The target is Primosomal replication protein N, from Pseudomonadota.

Target sequence: MGQNQLLLSGQLVELEPRRLTPAGVPVVAGILRHESRQLESGLDRDVLCEVPVVAVGDMAKMLEIVKPGTKIVVNGFVAARNKRSRTLVLHIQTLSILEGNENGFQTETS

Starting minibinder sequence: MREYTLYDGATATEVGEDDEYYYLEARSADDPDNPETIRRVKFKKIDGRSPSDGWYYTADAEPDENGFYEPYPDED

Predicted complex (target, then binder):
């Protein structure tokens, strides 16, 4: 078994409408906007990127109700968008809402 | 009969084929023993793609006159 796990935090800035797999399983895709400051070779650098994410089944149902702009932490695995693509998509296995110390941010309590 | 493992891990059985499509019956993971949950799907034949690749359809899609949904391949 190969290892393939990615932990990433960011703002859920886009959600696409729900789609279905051929078997009728819900699929929800979106964009996670990540910002951080990272130490690389002794130097701090800013990291800003938008990462395509996807959730399938019960996770899709959870992702689709997350309010756009919400900060979340996801864990999952990366896979190519298709067999011919070098574009990666993060397949969400777990999702947590970040309740923050930032003004104006909050998650719905229900 | 030919069986496929679909991209989401579900199984499907090939029930037909013509020069444009593969025709499959995919079983719902929620209720696999219920024949009313079987989804009939047709996959357009595209070089380098198979029913095991990523295929999707919109939640409001309608099946064709023979009851087959037509998923589209995921795009770059």
């Amino acid at each position: 078994m190969g290892q393939n796990q990615l932990l990433l935090s960011g703002q859920l800035v886009e959600l696409e409408p729900r789609r279905l797999t051929p078997a009728g399983v819900p699929v929800v895709a979106g964009i996670l906007r990540h910002e951080s400051r990272q130490l690389e070779s002794g130097l701090d650098r800013d990291v800003l990127c938008e990462v395509p994410v996807v959730a399938v089944g019960d996770m899709a149902k959870m992702l689709e109700i997350v309010k756009p702009g919400t900060k979340i932490v996801v864990n999952g695995f990366v896979a190519a968008r298709n067999k011919r693509s070098r574009t990666l998509v993060l397949h969400i296995q777990t999702l947590s809402i970040l309740e923050g110390n930032e003004n104006g941010f909050q998650t719905e309590t229900s | 009969m030919r069986e496929y493992t679909l991209y989401d891990g579900a199984t499907a059985t090939e029930v037909g084929e013509d020069d444009e499509y593969y025709y499959l019956e995919a079983r719902s993971a929620d209720d696999p023993d219920n024949p009313e949950t079987i989804r009939r799907v047709k996959f357009k034949k595209i070089d380098g793609r198979s029913p095991s690749d990523g295929w999707y359809y919109t939640a409001d899609a309608e099946p064709d006159e023979n009851g087959f949904y037509e998923p589209y391949p995921d795009e770059d």

All structures and outcomes here come from computed predictions, not from measurements.

What does G48P do, replacing a binder loop glycine that only grazes target R84?

The modelled interface deteriorates, so the starting design remains the current lead. The variant cannot be placed reliably on the target. Proline restricts the backbone far more than glycine and may forbid a shape this loop needs.

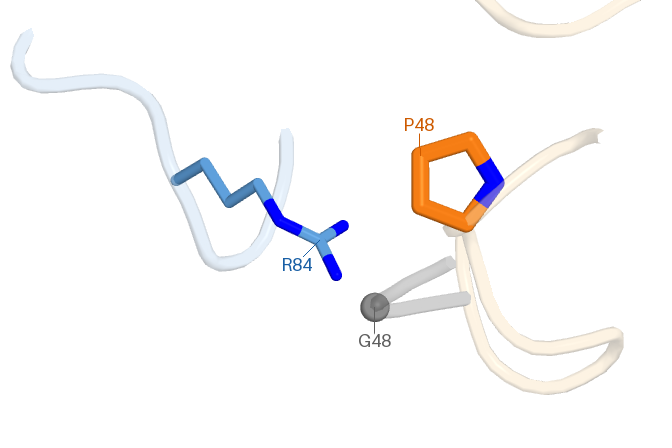
G48P near target R84, with the old residue in gray, the new one in orange and the target's residues in blue. Only one of the repeated predictions is pictured each time, with dashes for its possible hydrogen bonds; some don't hold up in repeat predictions, and the text doesn't count them.

How does Y56Q fare, given that this binder loop tyrosine rests against target R19 and V27?

The modelled interface deteriorates, and the edit is dropped. No dependable bound arrangement emerges. Glutamine probably cannot replace the broad ring surface that suits a valine and the hydrocarbon stretch of an arginine.

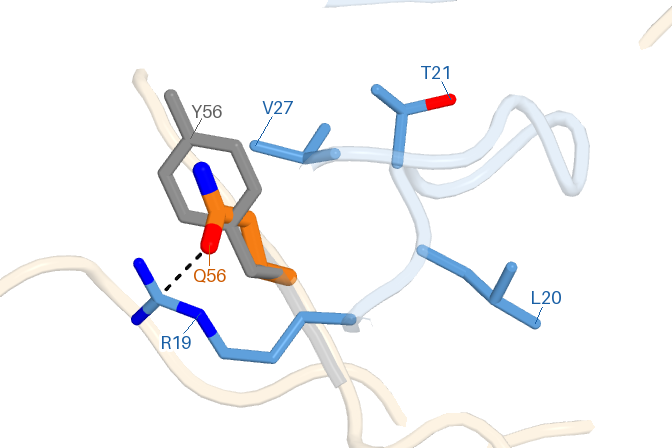
Y56Q with target R19, L20, T21 and V27.

What about S52D, at a binder loop serine with no lasting target contact?

The modelled interface improves, and this variant becomes the current lead. D52 forms a salt bridge with target K83, while binder D53 gains contact with target N82 and a hydrogen bond to the K83 backbone. The added negative charge likely helps settle the loop against this basic stretch of the target.

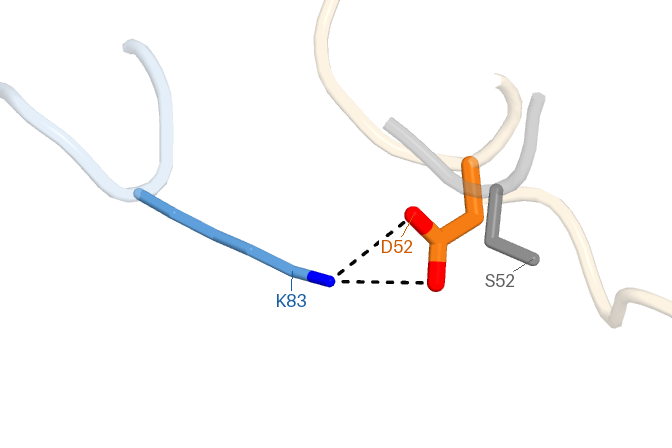
S52D beside target K83.

With D52 in place, what comes of Y56Q, where the tyrosine still lies against target R19 and V27?

This time the modelled interface deteriorates sharply, and Y56 stays. The variant again has no trustworthy placement, suggesting that the new salt bridge cannot make up for the missing ring.

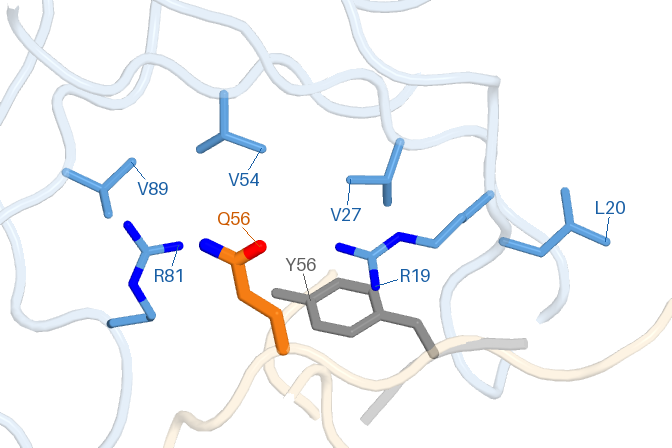
Y56Q laid onto the earlier design's pose, with target R19, L20, V27, V54, R81 and V89.

What follows from G54N+T58P, two binder loop edits where the glycine has no steady partner and the threonine just brushes target L20?

The modelled interface improves, and both edits enter the current lead. N54 hydrogen-bonds to the backbone of target R81 and rests against N82, while P58 lightly touches target R18, R19 and L20. Binder D53 also gains a salt bridge with target R84. Asparagine may add a polar anchor and proline may stiffen the loop, but their contributions cannot be separated.

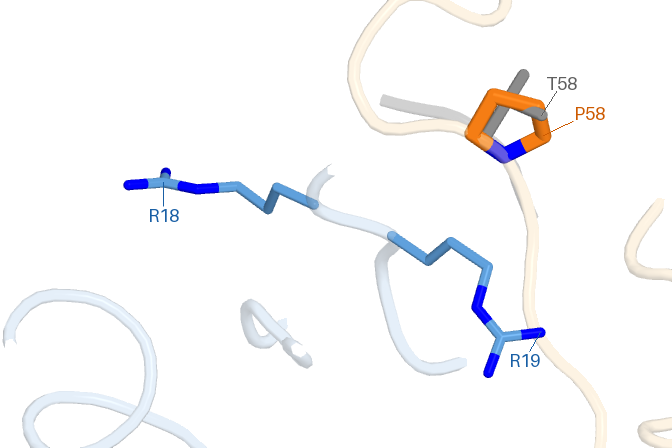
T58P with target R18 and R19.

How does D8E+A59L turn out, when binder D8 hydrogen-bonds to target T21, and binder A59 touches target R18 and L20 and pairs its backbone with R18?

The modelled interface deteriorates, and neither edit is kept. E8 contacts target V56 instead of T21. L59 still touches R18 and L20 but loses the backbone hydrogen bond. The longer side chains may fit these close polar contacts poorly, though either edit could be responsible.

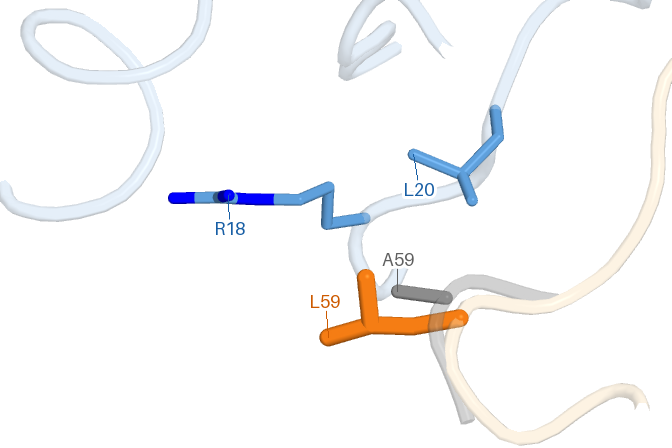
A59L with target R18 and L20.

What is the effect of A12L, at an alanine in the binder's second strand that makes no consistent target contact?

The modelled interface improves greatly, making this the current lead. L12 only skims target P22. Elsewhere, binder D52 and D53 gain hydrogen bonds with target K83, and binder D8 lets go of target T21. Leucine may round out the nonpolar surface around P22, but its slight contact does not explain so large a gain.

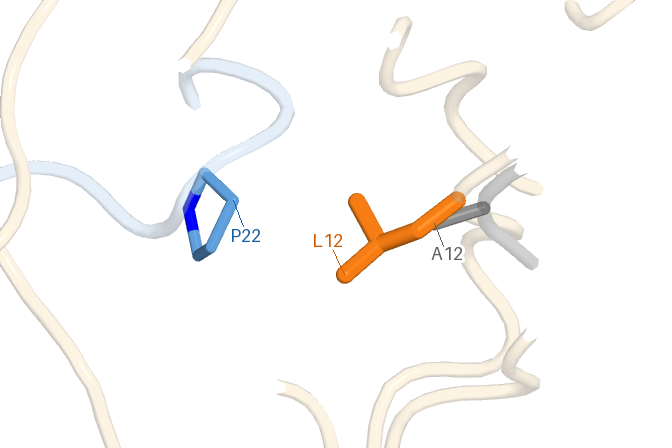
A12L near target P22.

What happens with R39K+D52L, where binder R39 in the fourth strand lies against target A23 and G24, and binder D52 holds target K83 by a salt bridge and a backbone hydrogen bond?

The modelled interface deteriorates, so the pair is set aside. K39 keeps the same partners, whereas L52 hardly reaches K83. The lost charge pairing is the likelier cause, although this variant alone cannot show that.

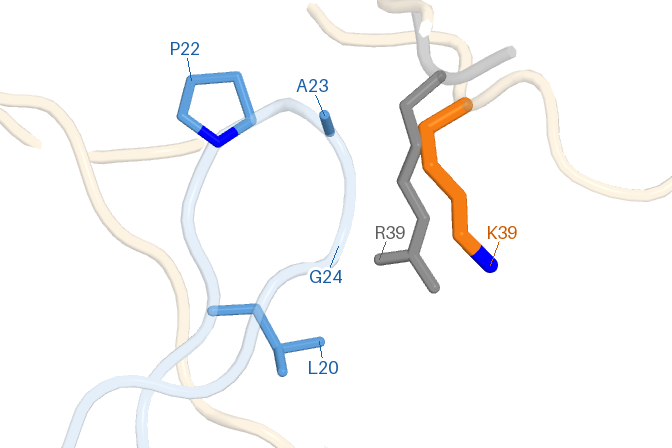
R39K with target L20, P22, A23 and G24.

Where does R49I lead, starting from a binder loop arginine in marginal contact with target N82?

The modelled interface holds about level, and the current lead keeps R49. I49 settles against target R84, and binder Y7 and D8 gain contacts, but binder D74 loses its salt bridge with target R81. Gains and losses may roughly cancel.

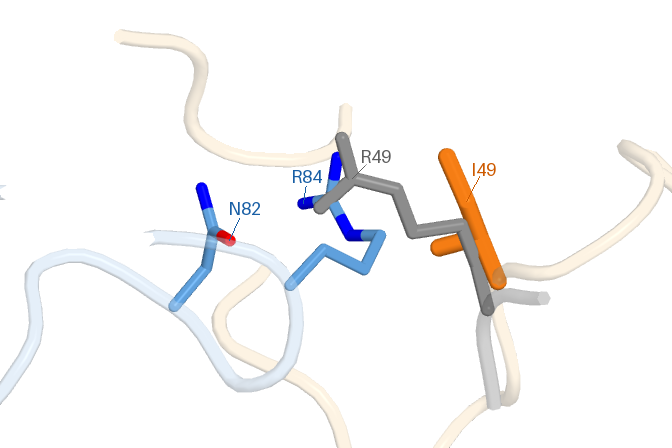
R49I with target N82 and R84.

And L12I, which exchanges the binder leucine at the edge of target P22 for its isomer?

With isoleucine the modelled interface deteriorates, and leucine is retained. I12 touches P22 just as lightly, so the contacts offer little explanation. Branching closer to the backbone may fill this space less well.

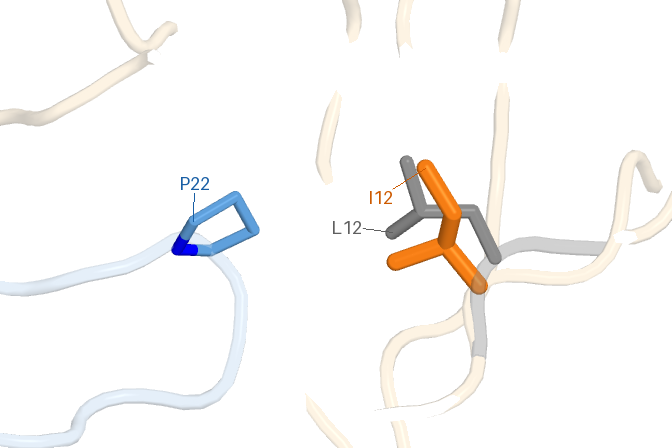
L12I near target P22.

What results from Y7F+R49Y, at binder loop residues that faintly touch target K83 and N82, respectively?

The modelled interface deteriorates, and both edits are discarded. F7 now lies against target T21 and V56, and Y49 against target N82 and R84, but binder D52 and D53 lose their hydrogen bonds with K83. The added packing may not repay that loss, and neither edit can be blamed alone.

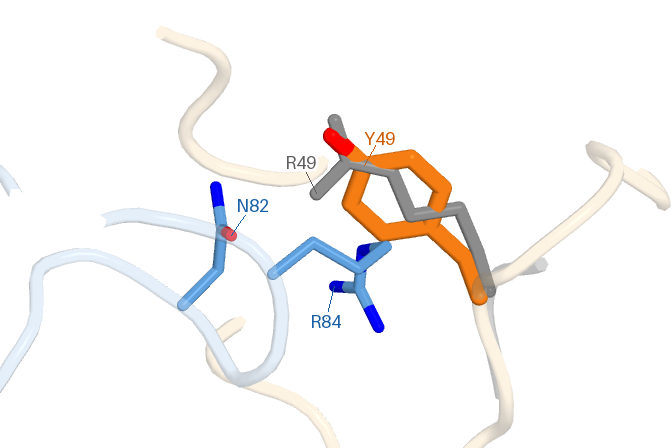
R49Y with target N82 and R84.

How does the design respond to L12D, which puts an acid where the binder's leucine skims target P22?

The modelled interface deteriorates severely, leaving the current lead in place. D12 has no stable contact with the target. A charged group is probably a poor neighbour for the nonpolar ring of P22.

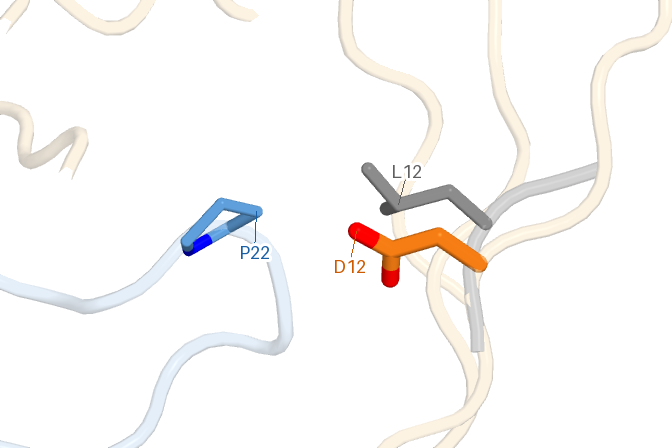
L12D near target P22.

What does D52L do by itself, at the binder aspartate that makes a salt bridge and a backbone hydrogen bond with target K83?

The modelled interface deteriorates, and D52 stays. Leucine makes only glancing contact with K83, and binder D53 loses its hydrogen bond to that residue's backbone. Aspartate outperforms both serine and leucine here, which points to negative charge as the useful property.

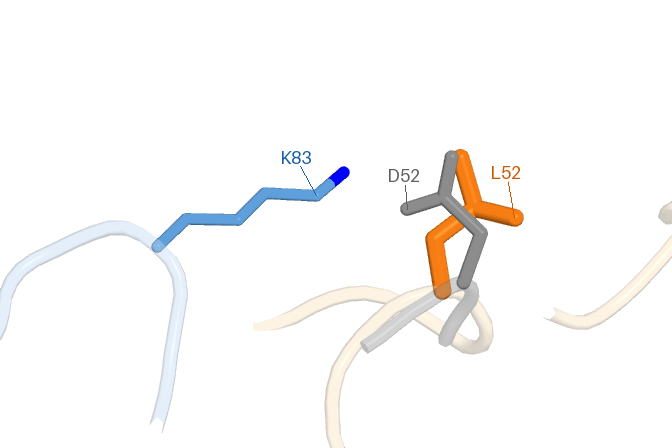
D52L beside target K83.

What about Y57V, at a binder loop tyrosine that lies across target L20, T21 and P22 and hydrogen-bonds to the backbones of L20 and P22?

A large deterioration of the modelled interface follows, and the edit is rejected. V57 keeps the backbone pairing with L20 but loses the packing and the bond to P22. Valine seems too short to cover this stretch, and it has no hydroxyl to offer.

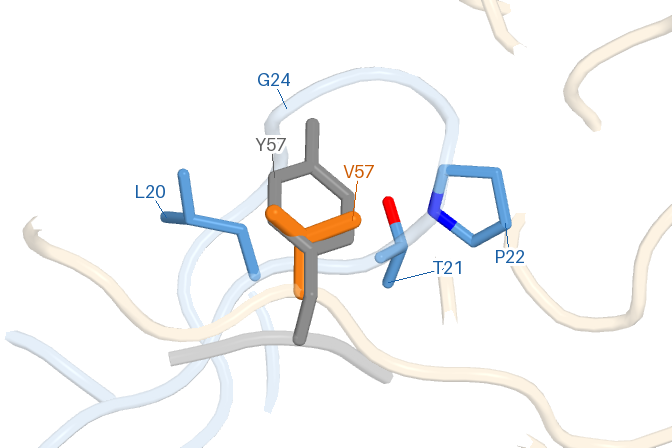
Y57V with target L20, T21, P22 and G24.

How does A26W play out, where an alanine in the binder's third strand meets target P22 and A23?

The modelled interface deteriorates markedly, so A26 remains. W26 touches A23 but not P22, and binder L6 loses its contact with P22, as Y57 does its hydrogen bond. The bulky ring probably crowds the target proline out of position.

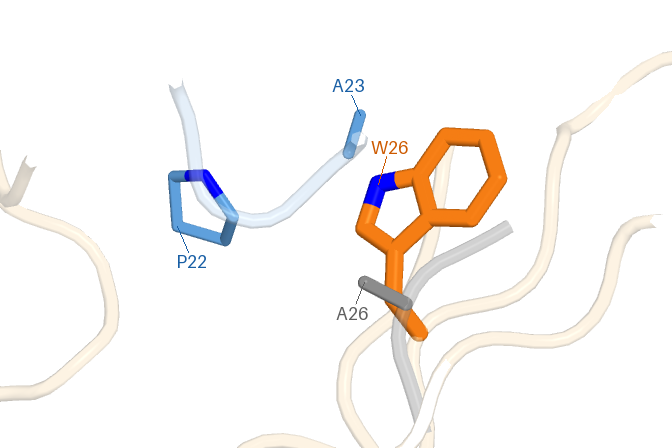
A26W with target P22 and A23.

What comes of Y7I, at the binder loop tyrosine that grazes target K83?

Here the modelled interface deteriorates steeply, and Y7 is kept. I7 just reaches target V56, while binder D74 loses its packing and salt bridge with target R81. The tyrosine's own slight contact does not explain the result, so it may help shape the binder's surface indirectly.

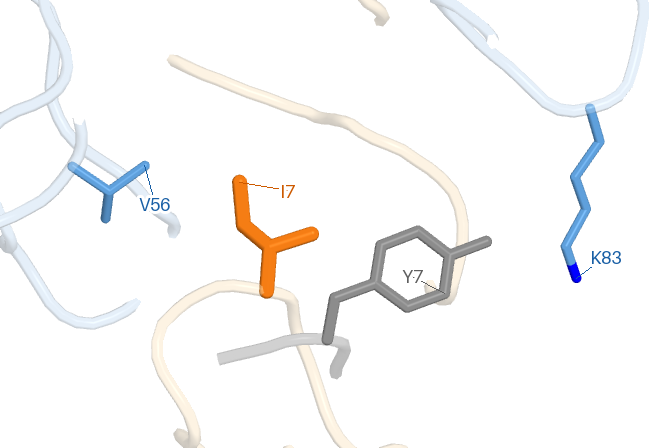
Y7I with target V56 and K83.

How does Y56E fare, now that this binder tyrosine spans target R19, L20, T21 and V27?

The modelled interface deteriorates heavily, and the current lead stands. E56 gains a salt bridge and a backbone hydrogen bond with R19 and still touches L20 and V27, but not T21. Binder D74 loses its salt bridges with target R19 and R81. Since glutamine also fares poorly, the aromatic surface appears to matter more than a matching charge.

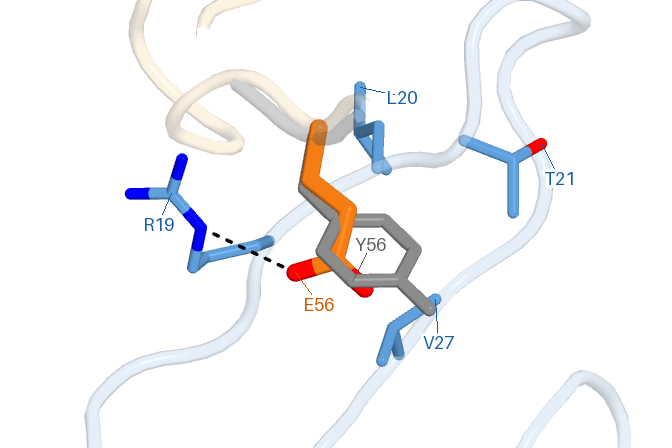
Y56E with target R19, L20, T21 and V27.

What does L12W bring, in place of the binder leucine that lightly meets target P22?

The modelled interface deteriorates greatly, and L12 stays. W12 presses against target P22 and A23, but binder A26 loses contact with both, and L6 with P22. Tryptophan seems to make its contacts by displacing others. Of the residues tried here, leucine appears to offer the best balance of size, shape and hydrophobicity.

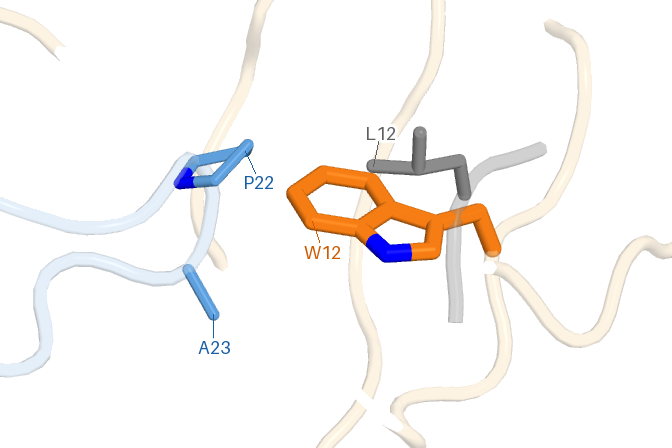
L12W with target P22 and A23.

What happens with R39W+N54W, where binder R39 contacts target A23 and G24, and binder N54 hydrogen-bonds to the backbone of target R81?

The modelled interface deteriorates sharply, and neither edit is carried forward. W39 keeps the same partners, while W54 trades the hydrogen bond for contact with target R81, N82 and H91. Binder Y57 loses its contact with target T21 and its bond to P22. Added bulk may shift the binder's seating, but either tryptophan could be the cause.

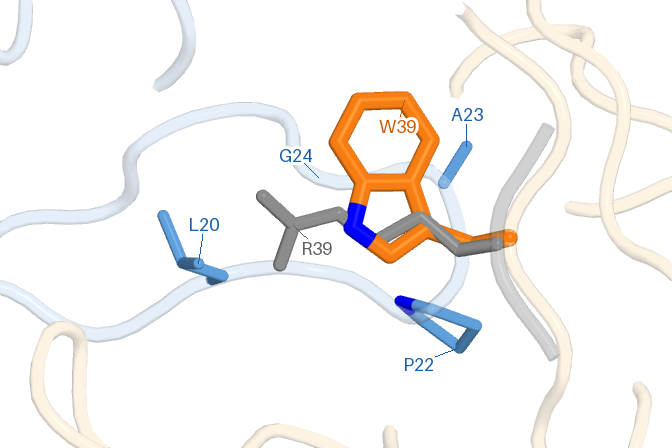
R39W with target L20, P22, A23 and G24.

Which design comes out best overall?

It is the one carrying A12L+S52D+G54N+T58P, whose modelled interface is greatly improved over the start and is predicted with confidence.

Final sequence: MREYTLYDGATLTEVGEDDEYYYLEARSADDPDNPETIRRVKFKKIDGRSPDDNWYYPADAEPDENGFYEPYPDED

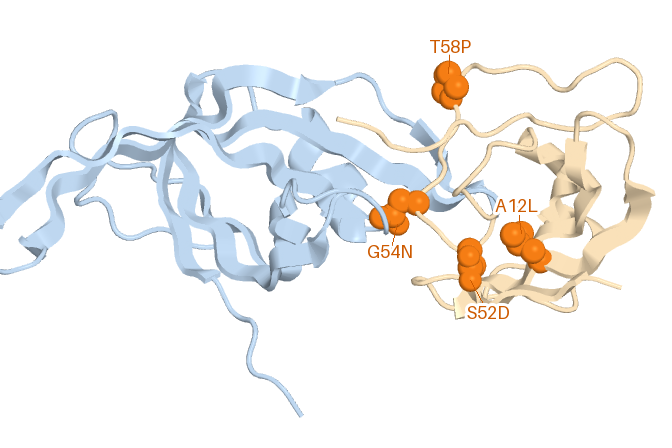
The whole final complex, with the target in pale blue, the binder in pale orange and the side chains that differ from the start as orange spheres.

What does this target want from a binder?

The predictions favor a snug, mostly nonpolar seat for target P22 and A23. Binder L6, V41, F43 and a small A26 provide it, with R39 alongside and leucine at position 12 on the rim. They also favor tyrosines at binder positions 56 and 57 to cover target R19 through P22 and V27, with backbone hydrogen bonds from binder Y57 and A59 to target L20 and R18.

Along the target's basic loop, the predictions favor short acidic or polar side chains: binder D52 and D53 at target K83, N54 at the backbone of target R81, and D74 and D76 paired with its charge. Binder position 49 tolerates isoleucine, whereas Y7 is best kept despite its faint contact.

The predictions disfavor removing the ring at binder position 56 or 57, losing the charge at 52, placing an acid at 12 or proline at 48, and crowding target P22 with tryptophan at 12 or 26. A new contact seems to be of little use when it costs the fit around that proline.